Student: What is the starting design, and how does it sit on its target?

Tutor: It is a nanobody against an Mth938-like domain-containing protein from Arenimonas. All structures and outcomes here are computer predictions, with binding judged by a model's interface score rather than measured.

Target: MQITQELPDFRYLCRGVSAGGVLVNERELRASFLLTPHELVEDWTLDTLTAADDAHWQRVLDLQPALFILGTGDVQAFPAPKQLAFFLQRGIGFETMNNAAAARTFNILAQEGRNVVAGFLIAQ

Starting nanobody: QVQLVESGGGSAQPGGSLRLSCAVSGSTFNILAVGWFRQAPGKQRELVARILRYVSYINYADSVKGRFTISRDNGWNTVYLQSNSLKPEDSAVYYCNVQLDEDPYGPEPEYWGQGTQVTVSS

Predicted structure:
Amino acid sequence: MQITQELPDFRYLCRGVSAGGVLVNERELRASFLLTPHELVEDWTLDTLTAADDAHWQRVLDLQPALFILGTGDVQAFPAPKQLAFFLQRGIGFETMNNAAAARTFNILAQEGRNVVAGFLIAQ
Amino acid sequence: QVQLVESGGGSAQPGGSLRLSCAVSGSTFNILAVGWFRQAPGKQRELVARILRYVSYINYADSVKGRFTISRDNGWNTVYLQSNSLKPEDSAVYYCNVQLDEDPYGPEPEYWGQGTQVTVSS
Repeated sequence: MQITQELPDFRYLCRGVSAGGVLVNERELRASFLLTPHELVEDWTLDTLTAADDAHWQRVLDLQPALFILGTGDVQAFPAPKQLAFFLQRGIGFETMNNAAAARTFNILAQEGRNVVAGFLIAQ
Repeated sequence: QVQLVESGGGSAQPGGSLRLSCAVSGSTFNILAVGWFRQAPGKQRELVARILRYVSYINYADSVKGRFTISRDNGWNTVYLQSNSLKPEDSAVYYCNVQLDEDPYGPEPEYWGQGTQVTVSS
């Protein structure tokens, strides 16, 4: 069989979401993390949106996103104006949603080859 | 579950316009994404445009950017594709597509319409 296909240009897909974690490929992550189509950052110690500081956001910037989507847990939380401005002033889109929506949205964007960073808040 | 019915296809002259519509029936409150794809004879189906519920970014294929505009109503009951400055290369079957924000453990979250033909004379 002689079929030429482009291989997927991503390493990670979200495969399930529960209150206790997010299944990325074959691993359930039970603490907050950052994810790109090519990179998983597990040492992101942020439990709630209101606890975020510039150091947490700098970890996101280090991944050089065009778009940052943030799963804020079981229900959507809304960022403060300062948190929105942090990303928008740098030309980075920033959207919050619940974790299930973030996982599904991430998969679509990764499969499109988009430069996206997803964060997932998993409360301890 | 949703059902999709496309309309607005047909023939156009080069430089002309067509407005495609997709009626979305069923439970629309959990729609995650709506989009238009197209497939020309002997070609693979390609994304034309997609709207995501939670992200303001709208994805357009490079070949239609600046000429086509995707939109939807507030209730997600109708998805439109305004296709301007049509070229013979735009001739294809156009498909409406909906992806749902369902339980990740559930069945297939994606729905397709039957397609509507767009033919731009050469």

Numbering runs sequentially along each chain, not by an antibody scheme. The binder's CDR1 and CDR3 meet a target helix bearing Ala101, Arg104 and Ile108. CDR2 reaches from that helix to the target's strand residues Leu67, Glu95 and Met97, and binder Arg50 forms a salt bridge with target Glu112.

Student: The first round changes binder Asn59 to Tyr, in CDR2. The asparagine hydrogen-bonds to target Glu112 and rests against it. What happens?

Tutor: The change is predicted to be helpful, and this design becomes the incumbent. Tyr59 lies against Glu112 without the hydrogen bond, and binder Tyr57 gains contact with target Leu109. The ring's broader surface probably outweighs the lost bond.

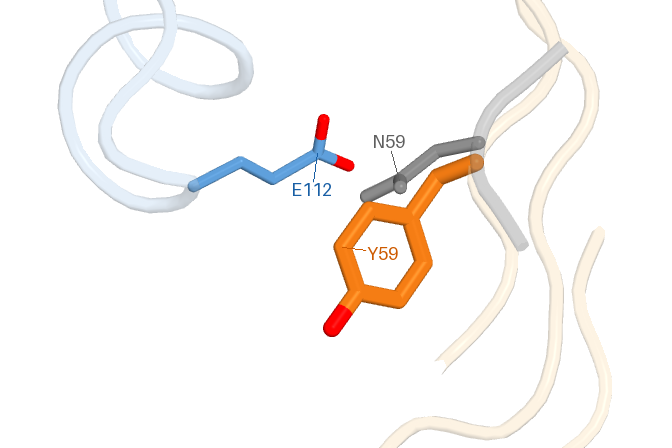
Binder Asn59 to Tyr beside target Glu112, with the old side chain gray, the new one orange and target residues blue. Throughout, dashed lines are the polar contacts of just the one model drawn; the text follows the consensus of the predictions, so the two can differ.

Student: What about Tyr54 to Phe? That CDR2 ring sits against target Met97 and Ala101.

Tutor: It is inferior by the score. Phenylalanine keeps both partners, so the missing hydroxyl seems to matter, though the contacts don't show why.

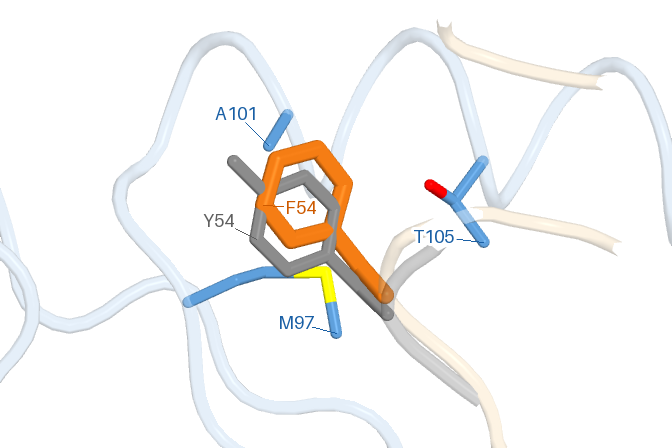
Tyr54 to Phe, with target Met97, Ala101 and Thr105.

Student: Next come Tyr57 to Asp in CDR2 and Glu108 to Tyr in CDR3. The old tyrosine touches target Leu109 and Arg114, while the glutamate grazes target Arg104.

Tutor: Together they are predicted to be harmless but bring no gain, so the incumbent stays. Asp57 makes only faint contacts, whereas Tyr108 lies along Arg104 and hydrogen-bonds to its backbone. Binder Ser56 also gains hydrogen bonds to target Glu95. A loss and a gain may be cancelling.

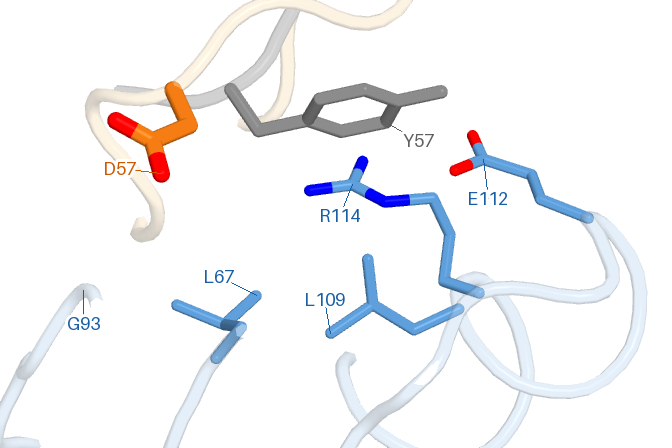
Tyr57 to Asp, with target Leu67, Gly93, Leu109, Glu112 and Arg114.

Student: And Asp103 to Ser, in CDR3, where the backbone hydrogen-bonds to target Arg104?

Tutor: The calculation is essentially indifferent, and the change is not kept. Serine makes the same bond, presumably because a backbone contact depends little on the side chain.

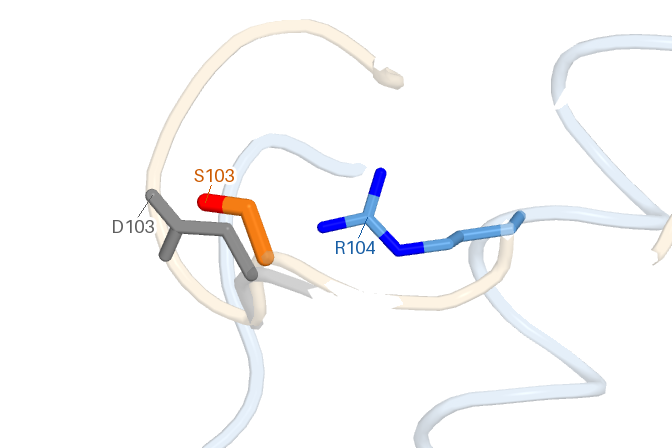
Asp103 to Ser, with target Arg104.

Student: In CDR1, Leu32 leans on target Arg104. How does Leu32 to Arg fare?

Tutor: It is predicted to be very damaging. The model finds no reliable placement for the binder, so there are no contacts to read. A long, positive side chain beside Arg104 plausibly brings repulsion and crowding.

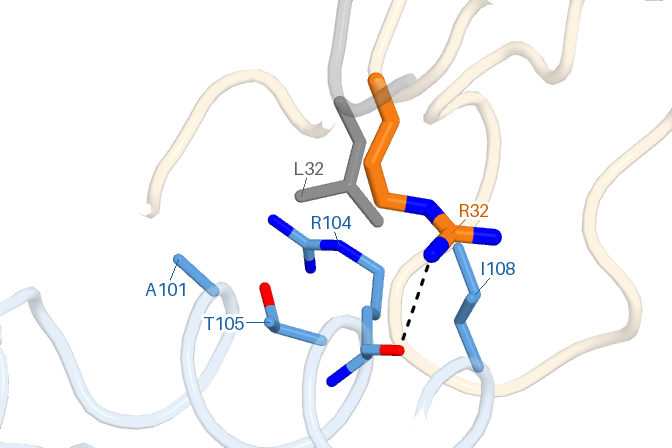
Leu32 to Arg, with target Ala101, Arg104, Thr105 and Ile108.

Student: Then Leu32 to Asp, putting the opposite charge against that arginine?

Tutor: This design is predicted to bind worse than the incumbent. Asp32 does form a salt bridge with Arg104, but the binder shifts, gaining hydrogen bonds through Tyr54 and Ser56 while its Tyr57 leaves target Leu109. The ion pair apparently cannot replace leucine's nonpolar surface.

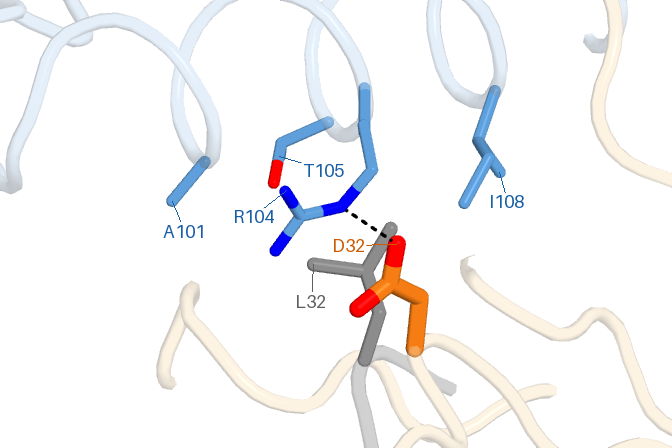
Leu32 to Asp, with target Ala101, Arg104, Thr105 and Ile108.

Student: What of Glu108 to Thr, where the binder's glutamate only brushes target Arg104?

Tutor: It is predicted to be tolerated, about level with the incumbent, which stays. Threonine touches Arg104 and hydrogen-bonds to it, so an added bond need not mean an improvement.

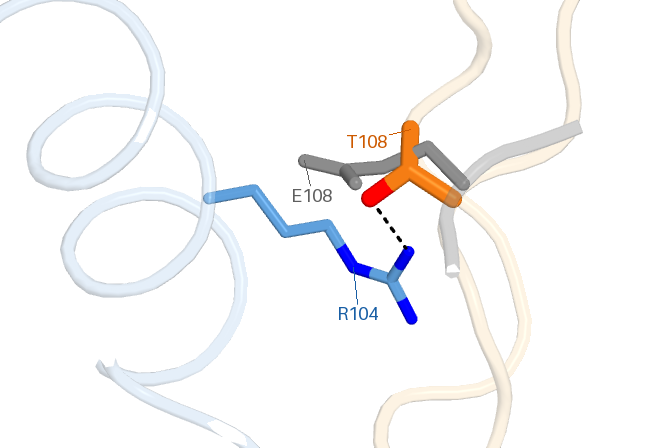
Glu108 to Thr, with target Arg104.

Student: How about Leu32 to Gln, an uncharged replacement for the leucine against target Arg104?

Tutor: The calculation disfavors it, although glutamine reaches both Arg104 and Ile108 of the target. With positive, negative and neutral polar residues all losing, the position likely needs a hydrophobic side chain.

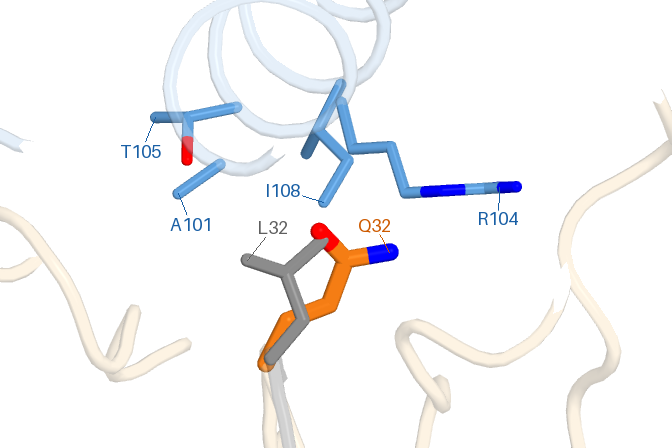
Leu32 to Gln, with target Ala101, Arg104, Thr105 and Ile108.

Student: Now Leu52 to Phe with Tyr54 to Ala, both in CDR2. The leucine contacts target Ile108 and Leu109, and the tyrosine covers Met97 and Ala101.

Tutor: The pair is predicted to bind far worse, and no dependable complex emerges. Phenylalanine may crowd the helix, and alanine may leave a gap, but their shares cannot be separated.

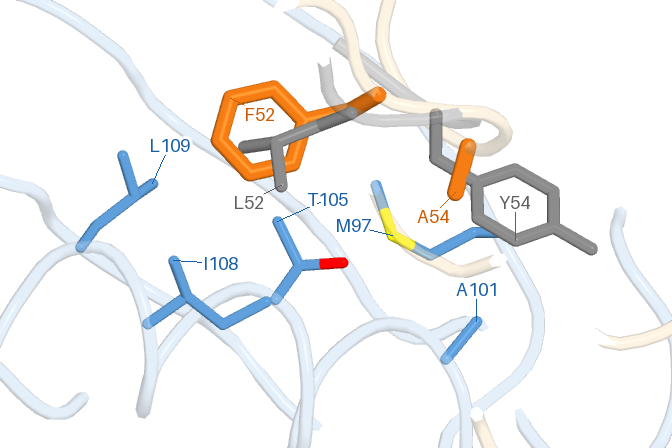
Leu52 to Phe and Tyr54 to Ala, with target Met97, Ala101, Thr105, Ile108 and Leu109.

Student: And Tyr59 to Pro, replacing the binder ring beside target Glu112?

Tutor: That is predicted to be harmful. Proline touches target Arg114 instead. It offers less surface and lacks a backbone NH, which may disturb the binder's strand there.

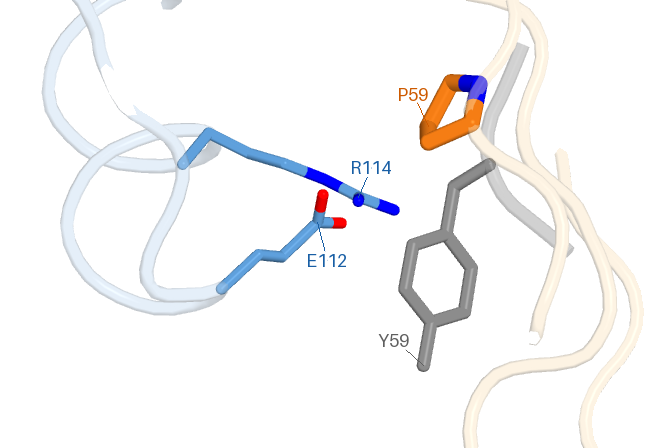
Tyr59 to Pro, with target Glu112 and Arg114.

Student: Ser56 in CDR2 makes only slight contact with target Glu95. What does Ser56 to Val do?

Tutor: By the score, it is inferior. Valine stays just as marginal, and binder Tyr57 loses target Leu109. Serine hydrogen-bonds to Glu95 in several other variants, so a small polar residue probably suits this acidic neighbor better.

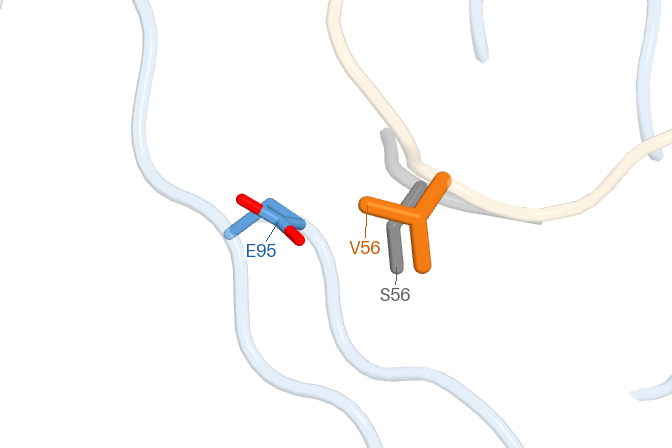
Ser56 to Val, with target Glu95.

Student: Take Ala33 to Tyr in CDR1 with Leu52 to Met. The alanine skims target Ile108, and the leucine rests on Ile108 and Leu109.

Tutor: The calculation strongly disfavors the combination. Tyr33 meets Ile108, while Met52 touches Thr105 and Ile108 but not Leu109. Binder Arg50 also loses Ile108. Added bulk may spoil a close fit, though neither change can be blamed alone.

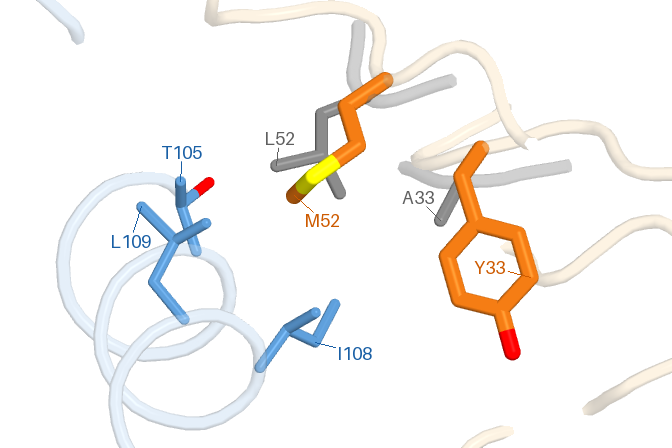
Leu52 to Met and Ala33 to Tyr, with target Thr105, Ile108 and Leu109.

Student: What happens with Tyr54 to Lys, at the ring over target Met97 and Ala101?

Tutor: It is predicted to be very harmful. Lysine retains Met97 but not Ala101. A flexible, charged chain probably covers this nonpolar patch poorly; given the phenylalanine result, both ring and hydroxyl appear useful.

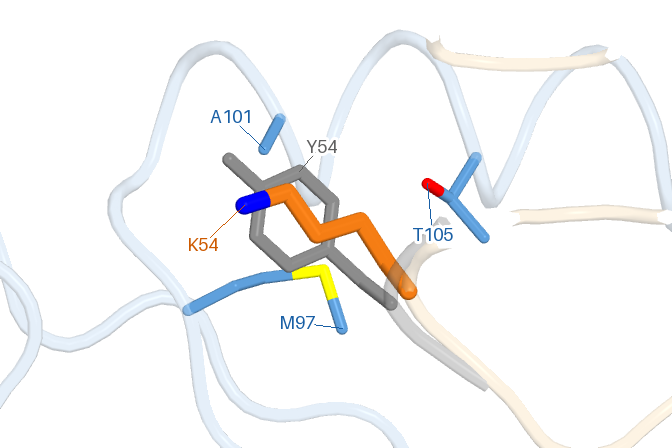
Tyr54 to Lys, with target Met97, Ala101 and Thr105.

Student: In CDR3, consider Asp101 to Pro with Gly106 to Pro. The aspartate lightly touches target Ala100, Ala101 and Arg104, and the glycine just reaches Arg104.

Tutor: The pair is predicted to be advantageous and gives the new incumbent. The binder shifts: Pro101's backbone hydrogen-bonds to Arg104, and Pro106 meets target Leu13. Binder Tyr105 and Pro107 settle against target Arg104 and Asn107, respectively. The prolines may stiffen the loop in a suitable shape, but the credit belongs to them jointly.

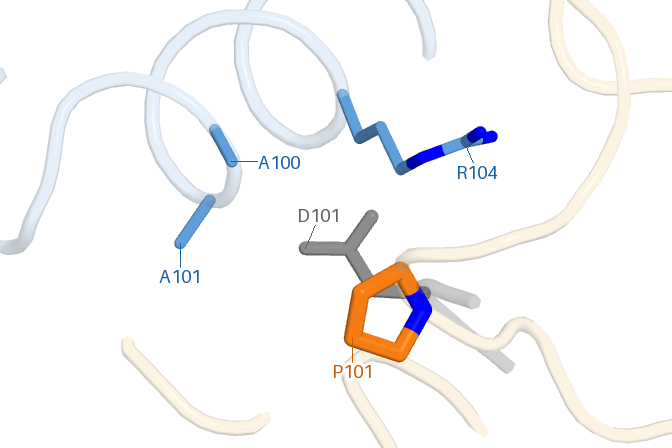
Asp101 to Pro, with target Ala100, Ala101 and Arg104.

Student: And Gln99 to Ile, also in CDR3? The glutamine is hardly in contact with target Ile108.

Tutor: It is superior by the score and is carried forward. Ile99 sits against Ile108, as binder Leu32 now does, likely forming a hydrophobic cluster. Binder Leu47 gains target Glu112. Some contacts go, including binder Tyr59's with Glu112 and Pro101's backbone bond.

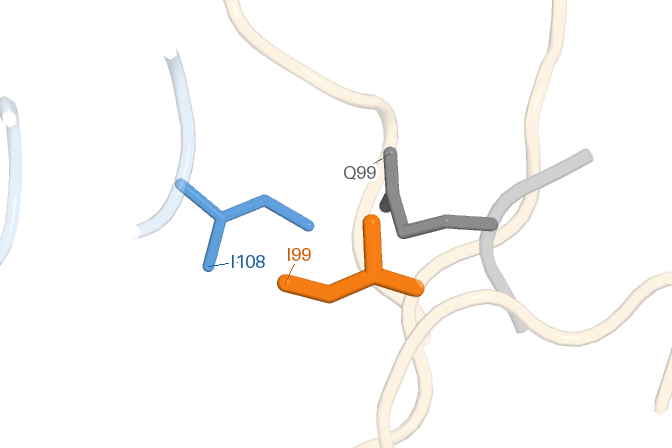
Gln99 to Ile, with target Ile108.

Student: What about Leu52 to Glu, at the binder leucine against target Ile108 and Leu109?

Tutor: The prediction is far worse binding, with no trustworthy arrangement of the two chains. Burying a charge against those hydrocarbon side chains is probably costly.

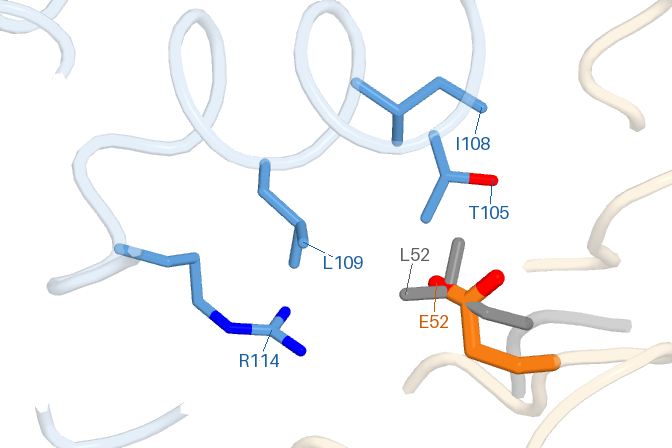
Leu52 to Glu, laid onto the earlier design's pose, with target Thr105, Ile108, Leu109 and Arg114.

Student: Which design is best overall?

Tutor: The one combining Asn59 to Tyr, Gln99 to Ile, Asp101 to Pro and Gly106 to Pro. It is predicted to bind far better than the start, with a confidently modelled interface.

Final nanobody: QVQLVESGGGSAQPGGSLRLSCAVSGSTFNILAVGWFRQAPGKQRELVARILRYVSYIYYADSVKGRFTISRDNGWNTVYLQSNSLKPEDSAVYYCNVILPEDPYPPEPEYWGQGTQVTVSS

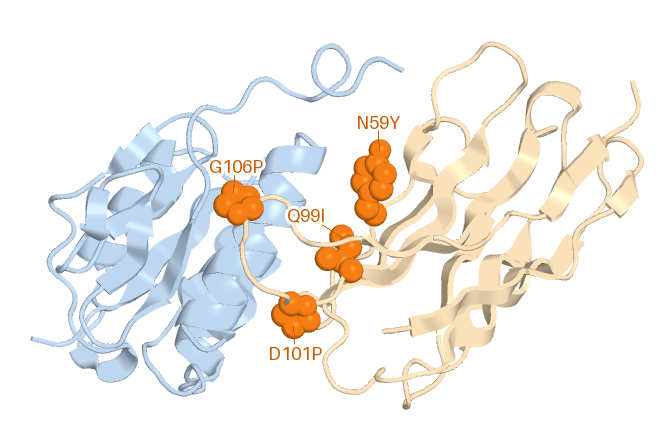
The final complex, with the target pale blue, the binder pale orange and side chains differing from the start as orange spheres.

Student: So what does this target want from a binder?

Tutor: The predictions favor hydrophobic side chains around the target's Ile108, supplied by binder Leu32, Leu52 and Ile99. They favor tyrosine at binder position 54, over target Met97 and Ala101, and at 59, which ends up against target Arg114. At the polar margins, binder Ser56 bonds to target Glu95, and binder Arg50 pairs with target Glu112.

They also favor a CDR3 with Pro101 and Pro106 together, draped over target Arg104 and reaching Leu13 through Gly16. Binder Asp103 and Glu108 finish in salt bridges with Arg104, though both tolerated replacement before the prolines arrived.

The calculations argue against polar or charged residues at binder position 32, glutamate at 52, phenylalanine or lysine at 54, valine at 56 and proline at 59. Larger residues around 33 and 52 look risky, but appeared only in paired changes. Throughout, the predictions favor preserving the hydrophobic fit over trading it for a new polar bond.